Target, a bacterial SAM-dependent methyltransferase: MNKDKIRAAYKESKNIYDDVLTHKGLLSKIYINFFWGVDDLVIAEKILSWIPDDFSGQLLDVPVGTGVFTHKKYQKIENAKIVGLDYSDDMLEKAEIRFKDIKNIELIQGDVGSLQFEDNSFDIVLSMNGFHVFPDKKMAFSEVFRVLKPDGKFIGCFYIQKEKLLTDIVVNMVLKRKGWFSSDQLTKDEVITVLNKQYKKVRVENKNAMIWFNCENKNLTR

Starting binder, a three-helix minibinder of 65 residues: SMDIFMRVLASQFDLSTESGRKAFSFALFAYPDYIADLMGFSDEQRKALRDFFDDEFYKFVDKLD

The two are predicted to dock like this:
């Protein structure tokens, strides 16, 4: 195996990738999908489709992040009351900029493990790419359940371990060490078990290292 | 380990050919962007992940005989 040929191909390909394919265009998505088999934008669109365009209730978005996935949806639900919560002031600063045209959103700093809201406050709780970050996932599930109305809807997505070897390696070798993912991660079966205990109507789907879900009707018998 | 990651990924390409070496390189460039897009990472996180993979590539190649 010729090391110099491998390095040369890498350097040459990097220039092409950096100049043309990294502008987040269609070509980079086709290439990523071909090699990695990803439906990343489809997952976000699927989850957000569960929020009606005429929704007028109260929505908690935790963590709100930068708002990259949700901005278009929030432009449509003008009669809703949206609370976007994140632990990171850096993320909230970026969300403030992105949502400057969204009049019905309040952005607040907070911890999903200890929410400052009353019981049964929200019609919808949205959590996209949150639970793999949250340090106390048990408390996060409990607080979401507490603040959600009995007939409310919990929707979201996050990373699950033991589904994709290459993704698990990256999570353990860099994402956890950077502090971007918590040390404790859930398997598919652990997520399904928790959600089925908390909700009467649970829809869960999984592809590769991602799980996404739509949960309704709190199970108040426990 | 990232060495396991690199060996598993590299095994999917014929590194004796130029086209295989380029395909391996593109797959490796695309992976940090795939993760960043999927997870909704910031531009800073994306750059840090790209830099990490770049460093790990050279470590991997330096170990090849």
């Amino acid at each position: 195996m010729n090391k110099d040929k491998i390095r040369a191909a890498y350097k040459e390909s990097k220039n092409i990738y950096d100049d043309v394919l990294t502008h987040k265009g269609l070509l980079s998505k086709i290439y990523i999908n071909f090699f990695w088999g990803v439906d990343d934008l489809v997952i976000a669109e699927k989850i957000l489709s569960w929020i009606p365009d005429d929704f007028s209730g109260q929505l908690l978005d935790v963590p709100v992040g930068t708002g990259v996935f949700t901005h278009k949806k929030y432009q449509k639900i003008e009669n809703a009351k949206i609370v976007g919560l994140d632990y990171s002031d850096d993320m909230l600063e970026k969300a403030e900029i992105r949502f400057k045209d969204i009049k019905n959103i309040e952005l607040i700093q907070g911890d999903v493990g200890s929410l400052q809201f009353e019981d049964n406050s929200f019609d919808i709780v949205l959590s996209m790419n949150g639970f793999h970050v949250f340090p106390d996932k048990k408390m996060a599930f409990s607080e979401v359940f507490r603040v959600l109305k009995p007939d409310g809807k919990f929707i979201g997505c996050f990373y699950i371990q033991k589904e994709k070897l290459l993704t698990d390696i990256v999570v353990n070798m860099v994402l956890k060490r950077k502090g971007w993912f918590s040390s404790d991660q859930l398997t598919k079966d652990e997520v399904i078990t928790v959600l089925n205990k908390q909700y009467k109507k649970v829809r869960v789907e999984n592809k590769n290292a991602m799980i996404w879900f739509n949960c309704e009707n709190k199970n108040l018998t426990r | 380990s990232m060495d396991i990651f690199m060996r598993v990924l590299a095994s999917q390409f014929d590194l004796s050919t130029e086209s295989g070496r380029k395909a391996f390189s593109f797959a490796l460039f695309a992976y940090p962007d795939y993760i960043a897009d999927l997870m909704g990472f910031s531009d800073e996180q994306r750059k840090a992940l790209r830099d990490f993979f770049d460093d790990e590539f050279y470590k991997f190649v330096d170990k090849l005989d």

The site is mostly helical. It includes the target's N-terminal stretch around Tyr10 and Tyr17, the aromatic pair Phe35 and Trp36, a largely nonpolar run from Leu166 to Leu175, and a region around Trp180, Phe181 and Met210. All structures and outcomes here are computed predictions, untested by experiment.

Each variant is made from the best design so far, called the reference, and compared with it. Edits always refer to the binder, while residues with three-letter names are the target's unless marked otherwise.

## Q45R and F53Y

Binder Gln45 rests against Trp180, and binder Phe53 against Val170. The prediction for this pair is that binding is sharply down.

The variant cannot be placed reliably on the target, so there are no new contacts to explain the loss or separate the edits.

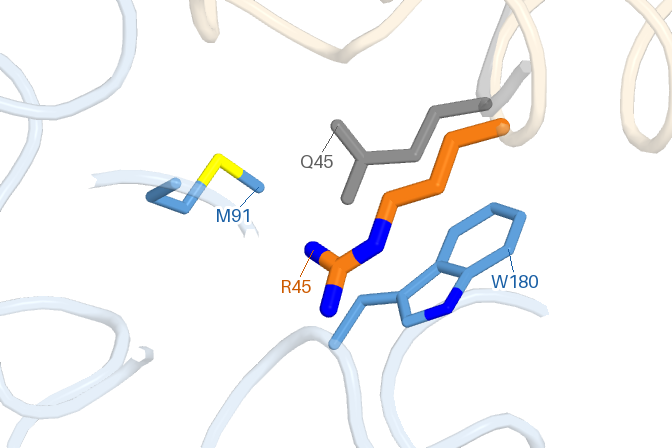
Q45R near target Met91 and Trp180, with the old side chain gray, the new one orange and target residues blue. Only one of the repeated predictions is pictured each time, with dashes for its possible hydrogen bonds; the description keeps to bonds found in a majority of the models.

## D33W and Y34V

Binder Asp33 hydrogen-bonds to Tyr17, while binder Tyr34 touches Ile32, Trp36 and Val38. This variant is predicted to bind the target worse.

The tryptophan reaches Leu21 and Ile32 but gives up the hydrogen bond, and the shorter valine misses Val38. Either loss could matter.

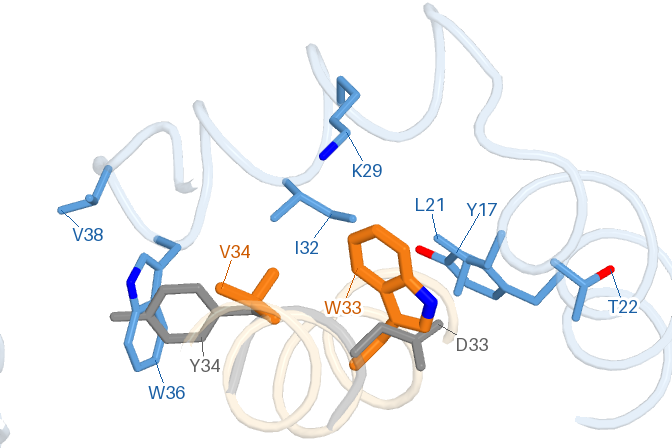
Y34V and D33W with target Tyr17, Leu21, Ile32, Trp36 and Val38.

## Y31W and F53L

Binder Tyr31 touches Trp36 and Val170 and hydrogen-bonds to Thr167; binder Phe53 also meets Val170. Changing both severely impairs predicted binding.

The tryptophan adds Leu166 but forms no hydrogen bond to Thr167, and the leucine has no lasting contact. A poorly fitting larger ring, lost packing at 53, or both may be responsible.

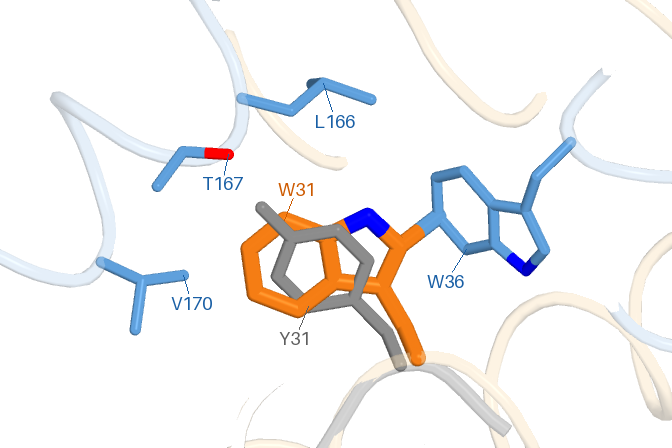
Y31W with target Trp36, Leu166, Thr167 and Val170.

## L9Y, F26R and D65R

Binder Leu9 touches Trp36, binder Phe26 sits among Ser13, Ile16, Tyr17 and Tyr31, and binder Asp65 grazes Met1 and Lys3. The variant is expected to bind far more loosely than the reference.

Positions 9 and 65 keep their partners, but the arginine retains only Tyr31. A charge in this largely nonpolar spot is a plausible cause, though it is not isolated.

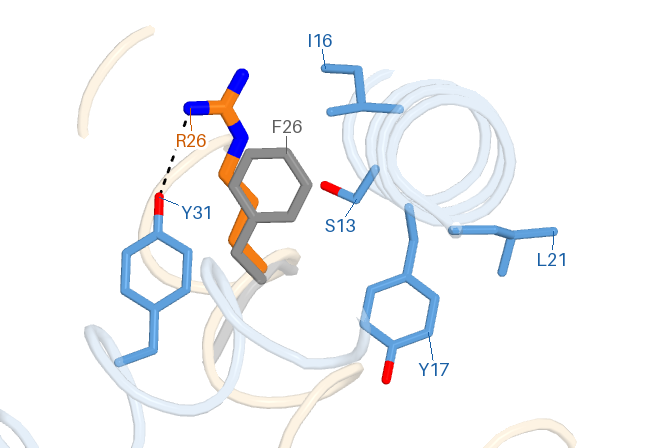
F26R with target Ser13, Ile16, Tyr17 and Tyr31.

## S1A, F26Q and A27M

Binder Ser1 grazes Ile169 and Met173, binder Phe26 lies against Tyr17 and its neighbours, and binder Ala27 touches Phe35, with a backbone hydrogen bond to Trp36. With these edits in place, modelled binding is much weaker.

The new alanine meets Met173, the glutamine hardly engages, and the methionine spreads over Tyr31, Ile32 and Phe35. Polarity at 26 or bulk at 27 may unseat the second helix.

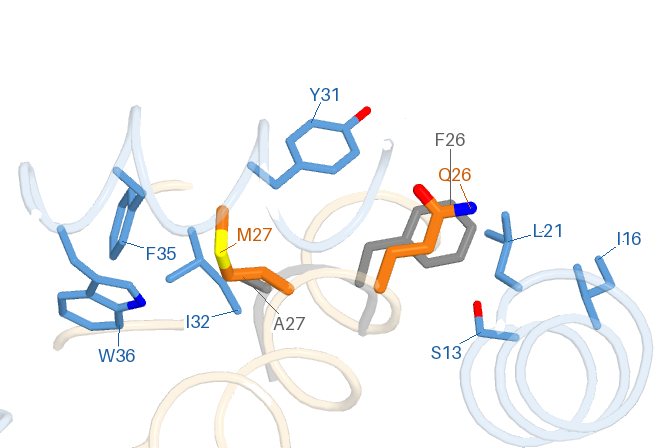
A27M and F26Q with target Ser13, Tyr31, Ile32 and Phe35.

## D37Y

Binder Asp37 lies close to Asp40, another negative charge. The computed call for D37Y is that binding is down.

The tyrosine only brushes Lys29 and Phe69. Removing the repulsion is apparently not enough, perhaps because an acid suits the neighbourhood of Lys29 better than a poorly packed ring.

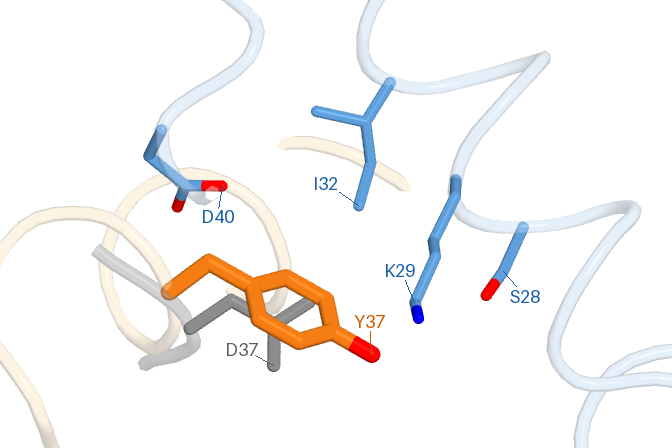
D37Y with target Lys29, Ile32 and Asp40.

## A23S, D43F and F53L

Binder Ala23 grazes Phe35, binder Asp43 has no lasting partner, and binder Phe53 touches Val170. This variant is modelled as binding worse.

The serine settles against Phe35, position 43 stays unengaged, and the leucine loses Val170. Both variants containing F53L do poorly, which suggests the ring matters, but an exposed phenylalanine at 43 could also cost something.

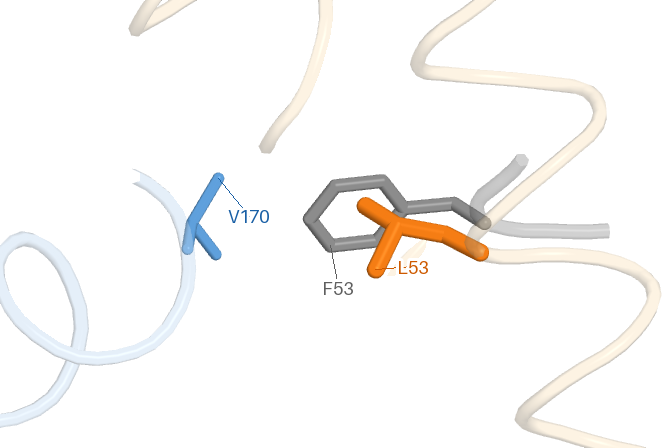
F53L with target Val170.

## S1M, A27D and D65E

The binder's terminal Ser1 and Asp65 only skim the target, whereas its Ala27 sits against Phe35 and Trp36. The predicted consequence of these changes is a large impairment.

No dependable bound arrangement emerges. An acid pressed against aromatic rings is the chemical suspect, but there are no contacts to confirm it.

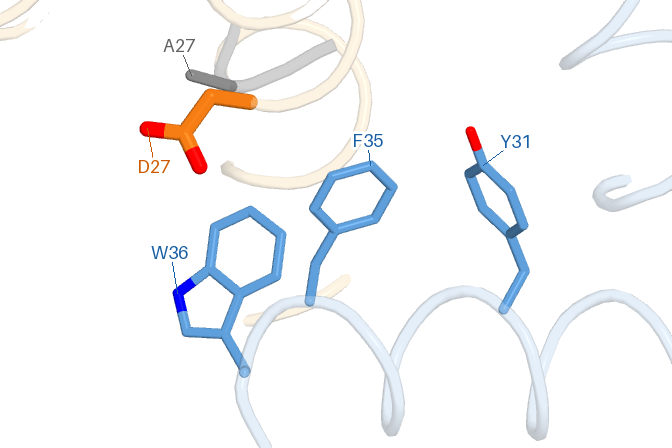
A27D with target Tyr31, Phe35 and Trp36.

## F52L

Binder Phe52, in the third helix, leans on Val174. Predicted binding for F52L is on par with the reference, which stays unchanged.

Leucine keeps that contact, so a smaller nonpolar side chain seems sufficient.

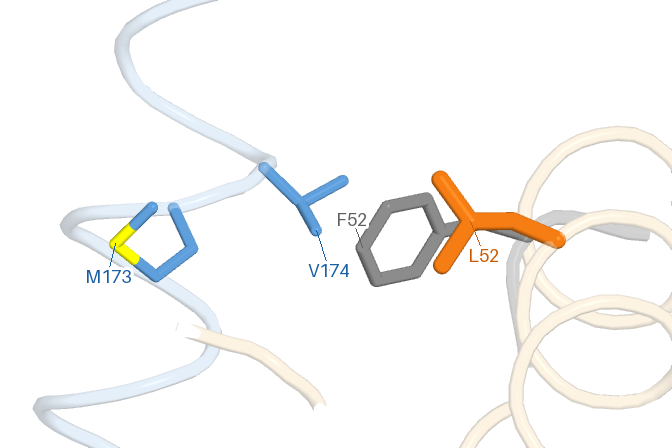
F52L with target Met173 and Val174.

## F26M

Binder Phe26, in the second helix, contacts Ser13, Ile16, Tyr17 and Tyr31. With F26M in place, predicted binding is stronger, and this variant becomes the reference.

Methionine trades Ile16 for Phe35 and keeps the rest. A flexible chain that remains nonpolar probably fits this surface better than a rigid ring. The gain comes even though binder Tyr31 loses a hydrogen bond to Thr167.

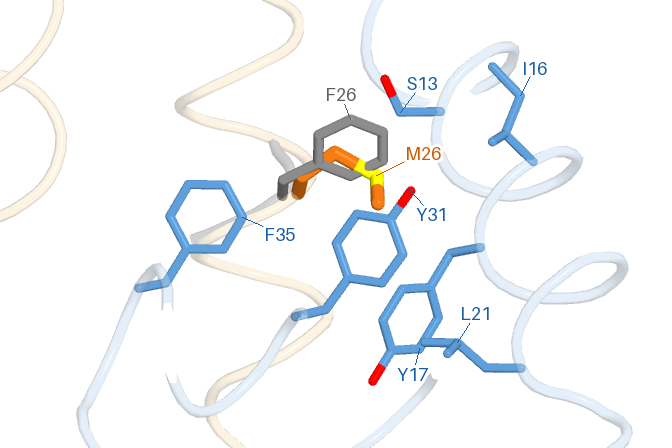
F26M with target Ser13, Tyr17, Tyr31 and Phe35.

## A48K

Binder Ala48, in the third helix, sits against Trp180. The call for A48K is a steep drop in computed binding.

Lysine still touches Trp180, but binder Leu38 loses its contact with Asp40 and its backbone hydrogen bond to Asn129. The longer, charged chain may shift how this particular design sits.

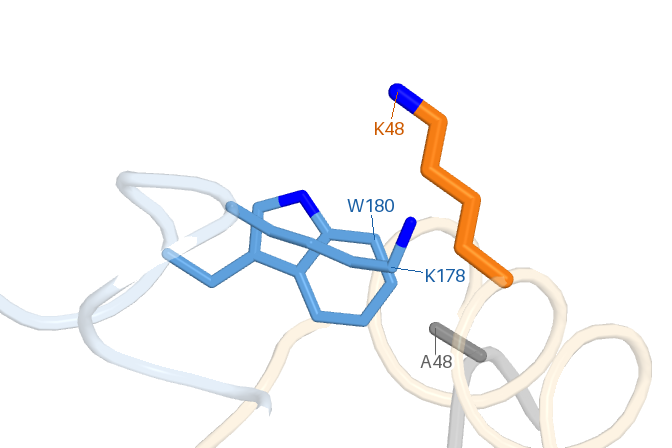
A48K with target Lys178 and Trp180.

## F29L, D37E and M39Y

Binder Phe29 touches Tyr10, Ser13, Lys14 and Tyr17. Binder Asp37 now forms a salt bridge with Lys29 while still near Asp40, and binder Met39 meets Phe181 and Met210. This variant is predicted to bind better, and all three edits carry forward.

Leucine keeps the same partners, and glutamate leaves both charges for Leu41. Tyrosine adds His132 and Tyr159, a backbone hydrogen bond to Asn129, and a hydrogen bond to the backbone of Ala209. Filling that pocket is an attractive explanation, but the credit cannot be divided.

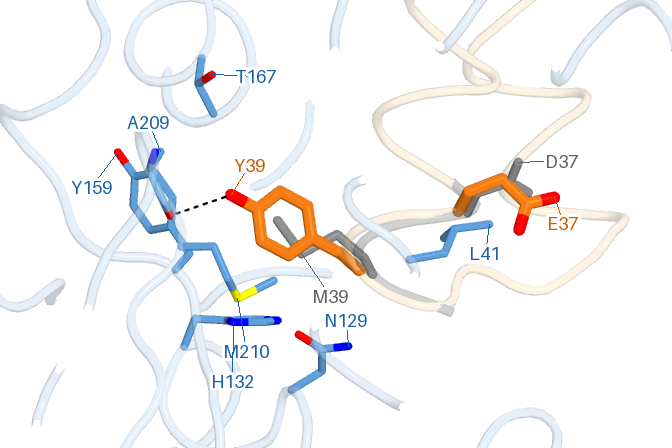
M39Y and D37E with target Leu41, His132, Tyr159, Ala209 and Met210.

## L9F

Binder Leu9, in the first helix, rests on Trp36. Changing it to phenylalanine has no net effect on predicted binding, so the reference stands.

The ring also rests on Trp36, apparently an equivalent nonpolar contact. Elsewhere, a salt bridge to Lys14 appears while one to Glu12 disappears.

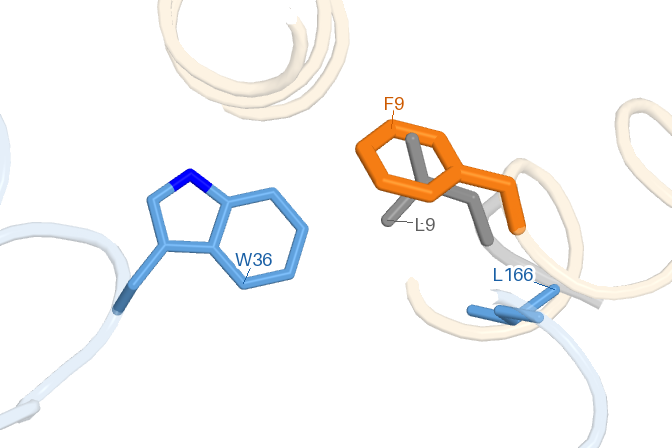
L9F with target Trp36 and Leu166.

## S16N, A30G and A48K

Binder Ser16 has no lasting partner, binder Ala30 touches Tyr17, Tyr31 and Ile32, and binder Ala48 meets Trp180. The variant is expected to bind on par with the reference and is not kept.

Asparagine stays free, glycine only skims the old partners, and lysine keeps Trp180. The earlier penalty for A48K therefore seems to depend on context, in a way the contacts do not explain.

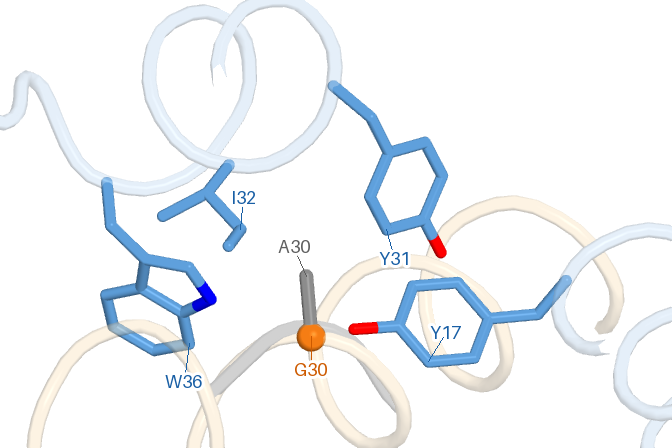
A30G with target Tyr17, Tyr31, Ile32 and Trp36.

## S25V, Y39L and F52L

Binder Ser25 hydrogen-bonds to the backbone of Tyr10, binder Tyr39 fills the pocket by His132, and binder Phe52 touches Val174. With these edits, computed binding is far weaker.

Valine touches Ala9 and Tyr10 without the hydrogen bond, and leucine at 39 loses His132, Tyr159 and Ala209. F52L keeps Val174 and is neutral alone in an earlier design, so suspicion falls on the other two.

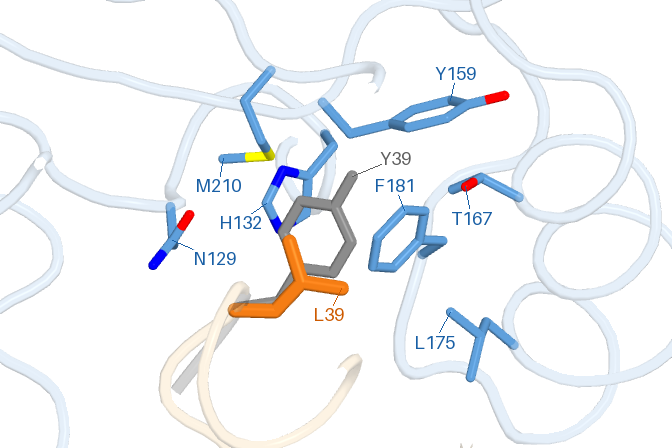
Y39L with target His132, Tyr159, Phe181 and Met210.

## L9F and F41L

Binder Leu9 touches Trp36, and binder Phe41, in a loop, contacts Leu175, Trp180 and Phe181. The prediction here is that binding is up, and both edits enter the reference.

The new phenylalanine keeps Trp36, the new leucine keeps only Trp180, and binder Tyr39 gains Thr167. Since L9F alone is neutral on the same reference, F41L or the pairing probably matters, perhaps by giving binder Tyr39 room to settle.

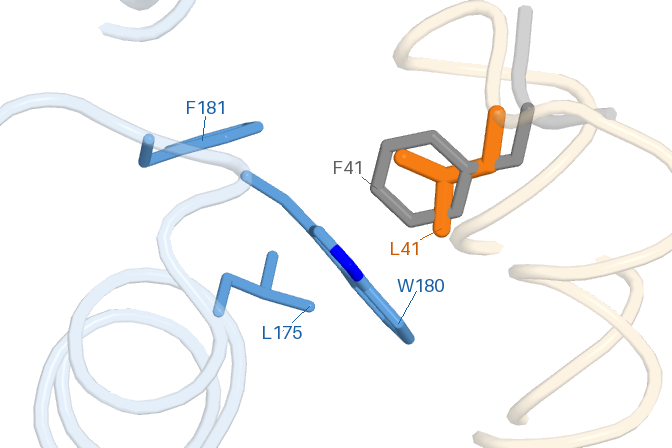
F41L with target Leu175, Trp180 and Phe181.

## S25D

Binder Ser25 lies against Tyr10 and hydrogen-bonds to its backbone. The S25D variant is predicted to bind about as well and is not adopted.

Aspartate still touches Tyr10 but hydrogen-bonds to Ser13 instead, seemingly an even exchange.

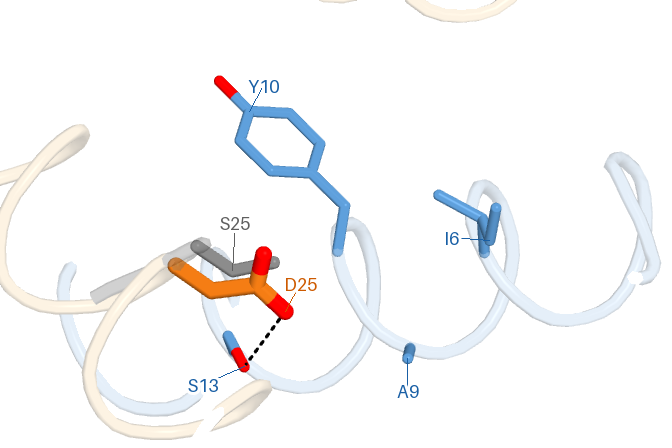
S25D with target Ile6, Ala9, Tyr10 and Ser13.

## What the predictions favor

The best design carries L9F, F26M, F29L, D37E, M39Y and F41L. It has a confidently modelled interface and is predicted to bind far better than the start.

Final binder: SMDIFMRVFASQFDLSTESGRKAFSMALLAYPDYIAELYGLSDEQRKALRDFFDDEFYKFVDKLD

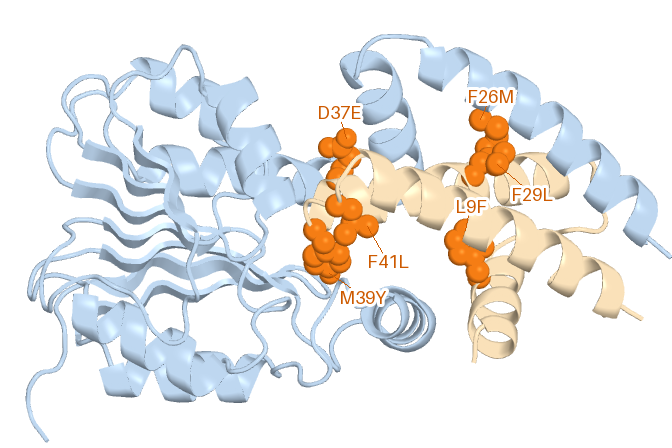
The final complex, with the target pale blue, the binder pale orange and side chains that differ from the start as orange spheres.

The binder's second helix carries much of the interface. The predictions favor a flexible nonpolar residue at 26, a small one at 27 against Phe35, and tyrosine at 39, where it can both pack and hydrogen-bond. Leucine suffices at 29, and serine or aspartate supplies a hydrogen bond at 25. The best design also retains binder Tyr31, Asp33 and Tyr34, with an acid at 37.

On the flanks, the predictions favor nonpolar cover: leucine or phenylalanine at 9 and 52 for Trp36 and Val174 respectively, leucine at 41 for Trp180, and phenylalanine at 53 for Val170.

They disfavor tyrosine at 37 and make lysine at 48 a risk. Polar residues at 26, bulk or charge at 27, and smaller side chains at 34, 39 or 53 also look best avoided, although that evidence comes from variants with several edits.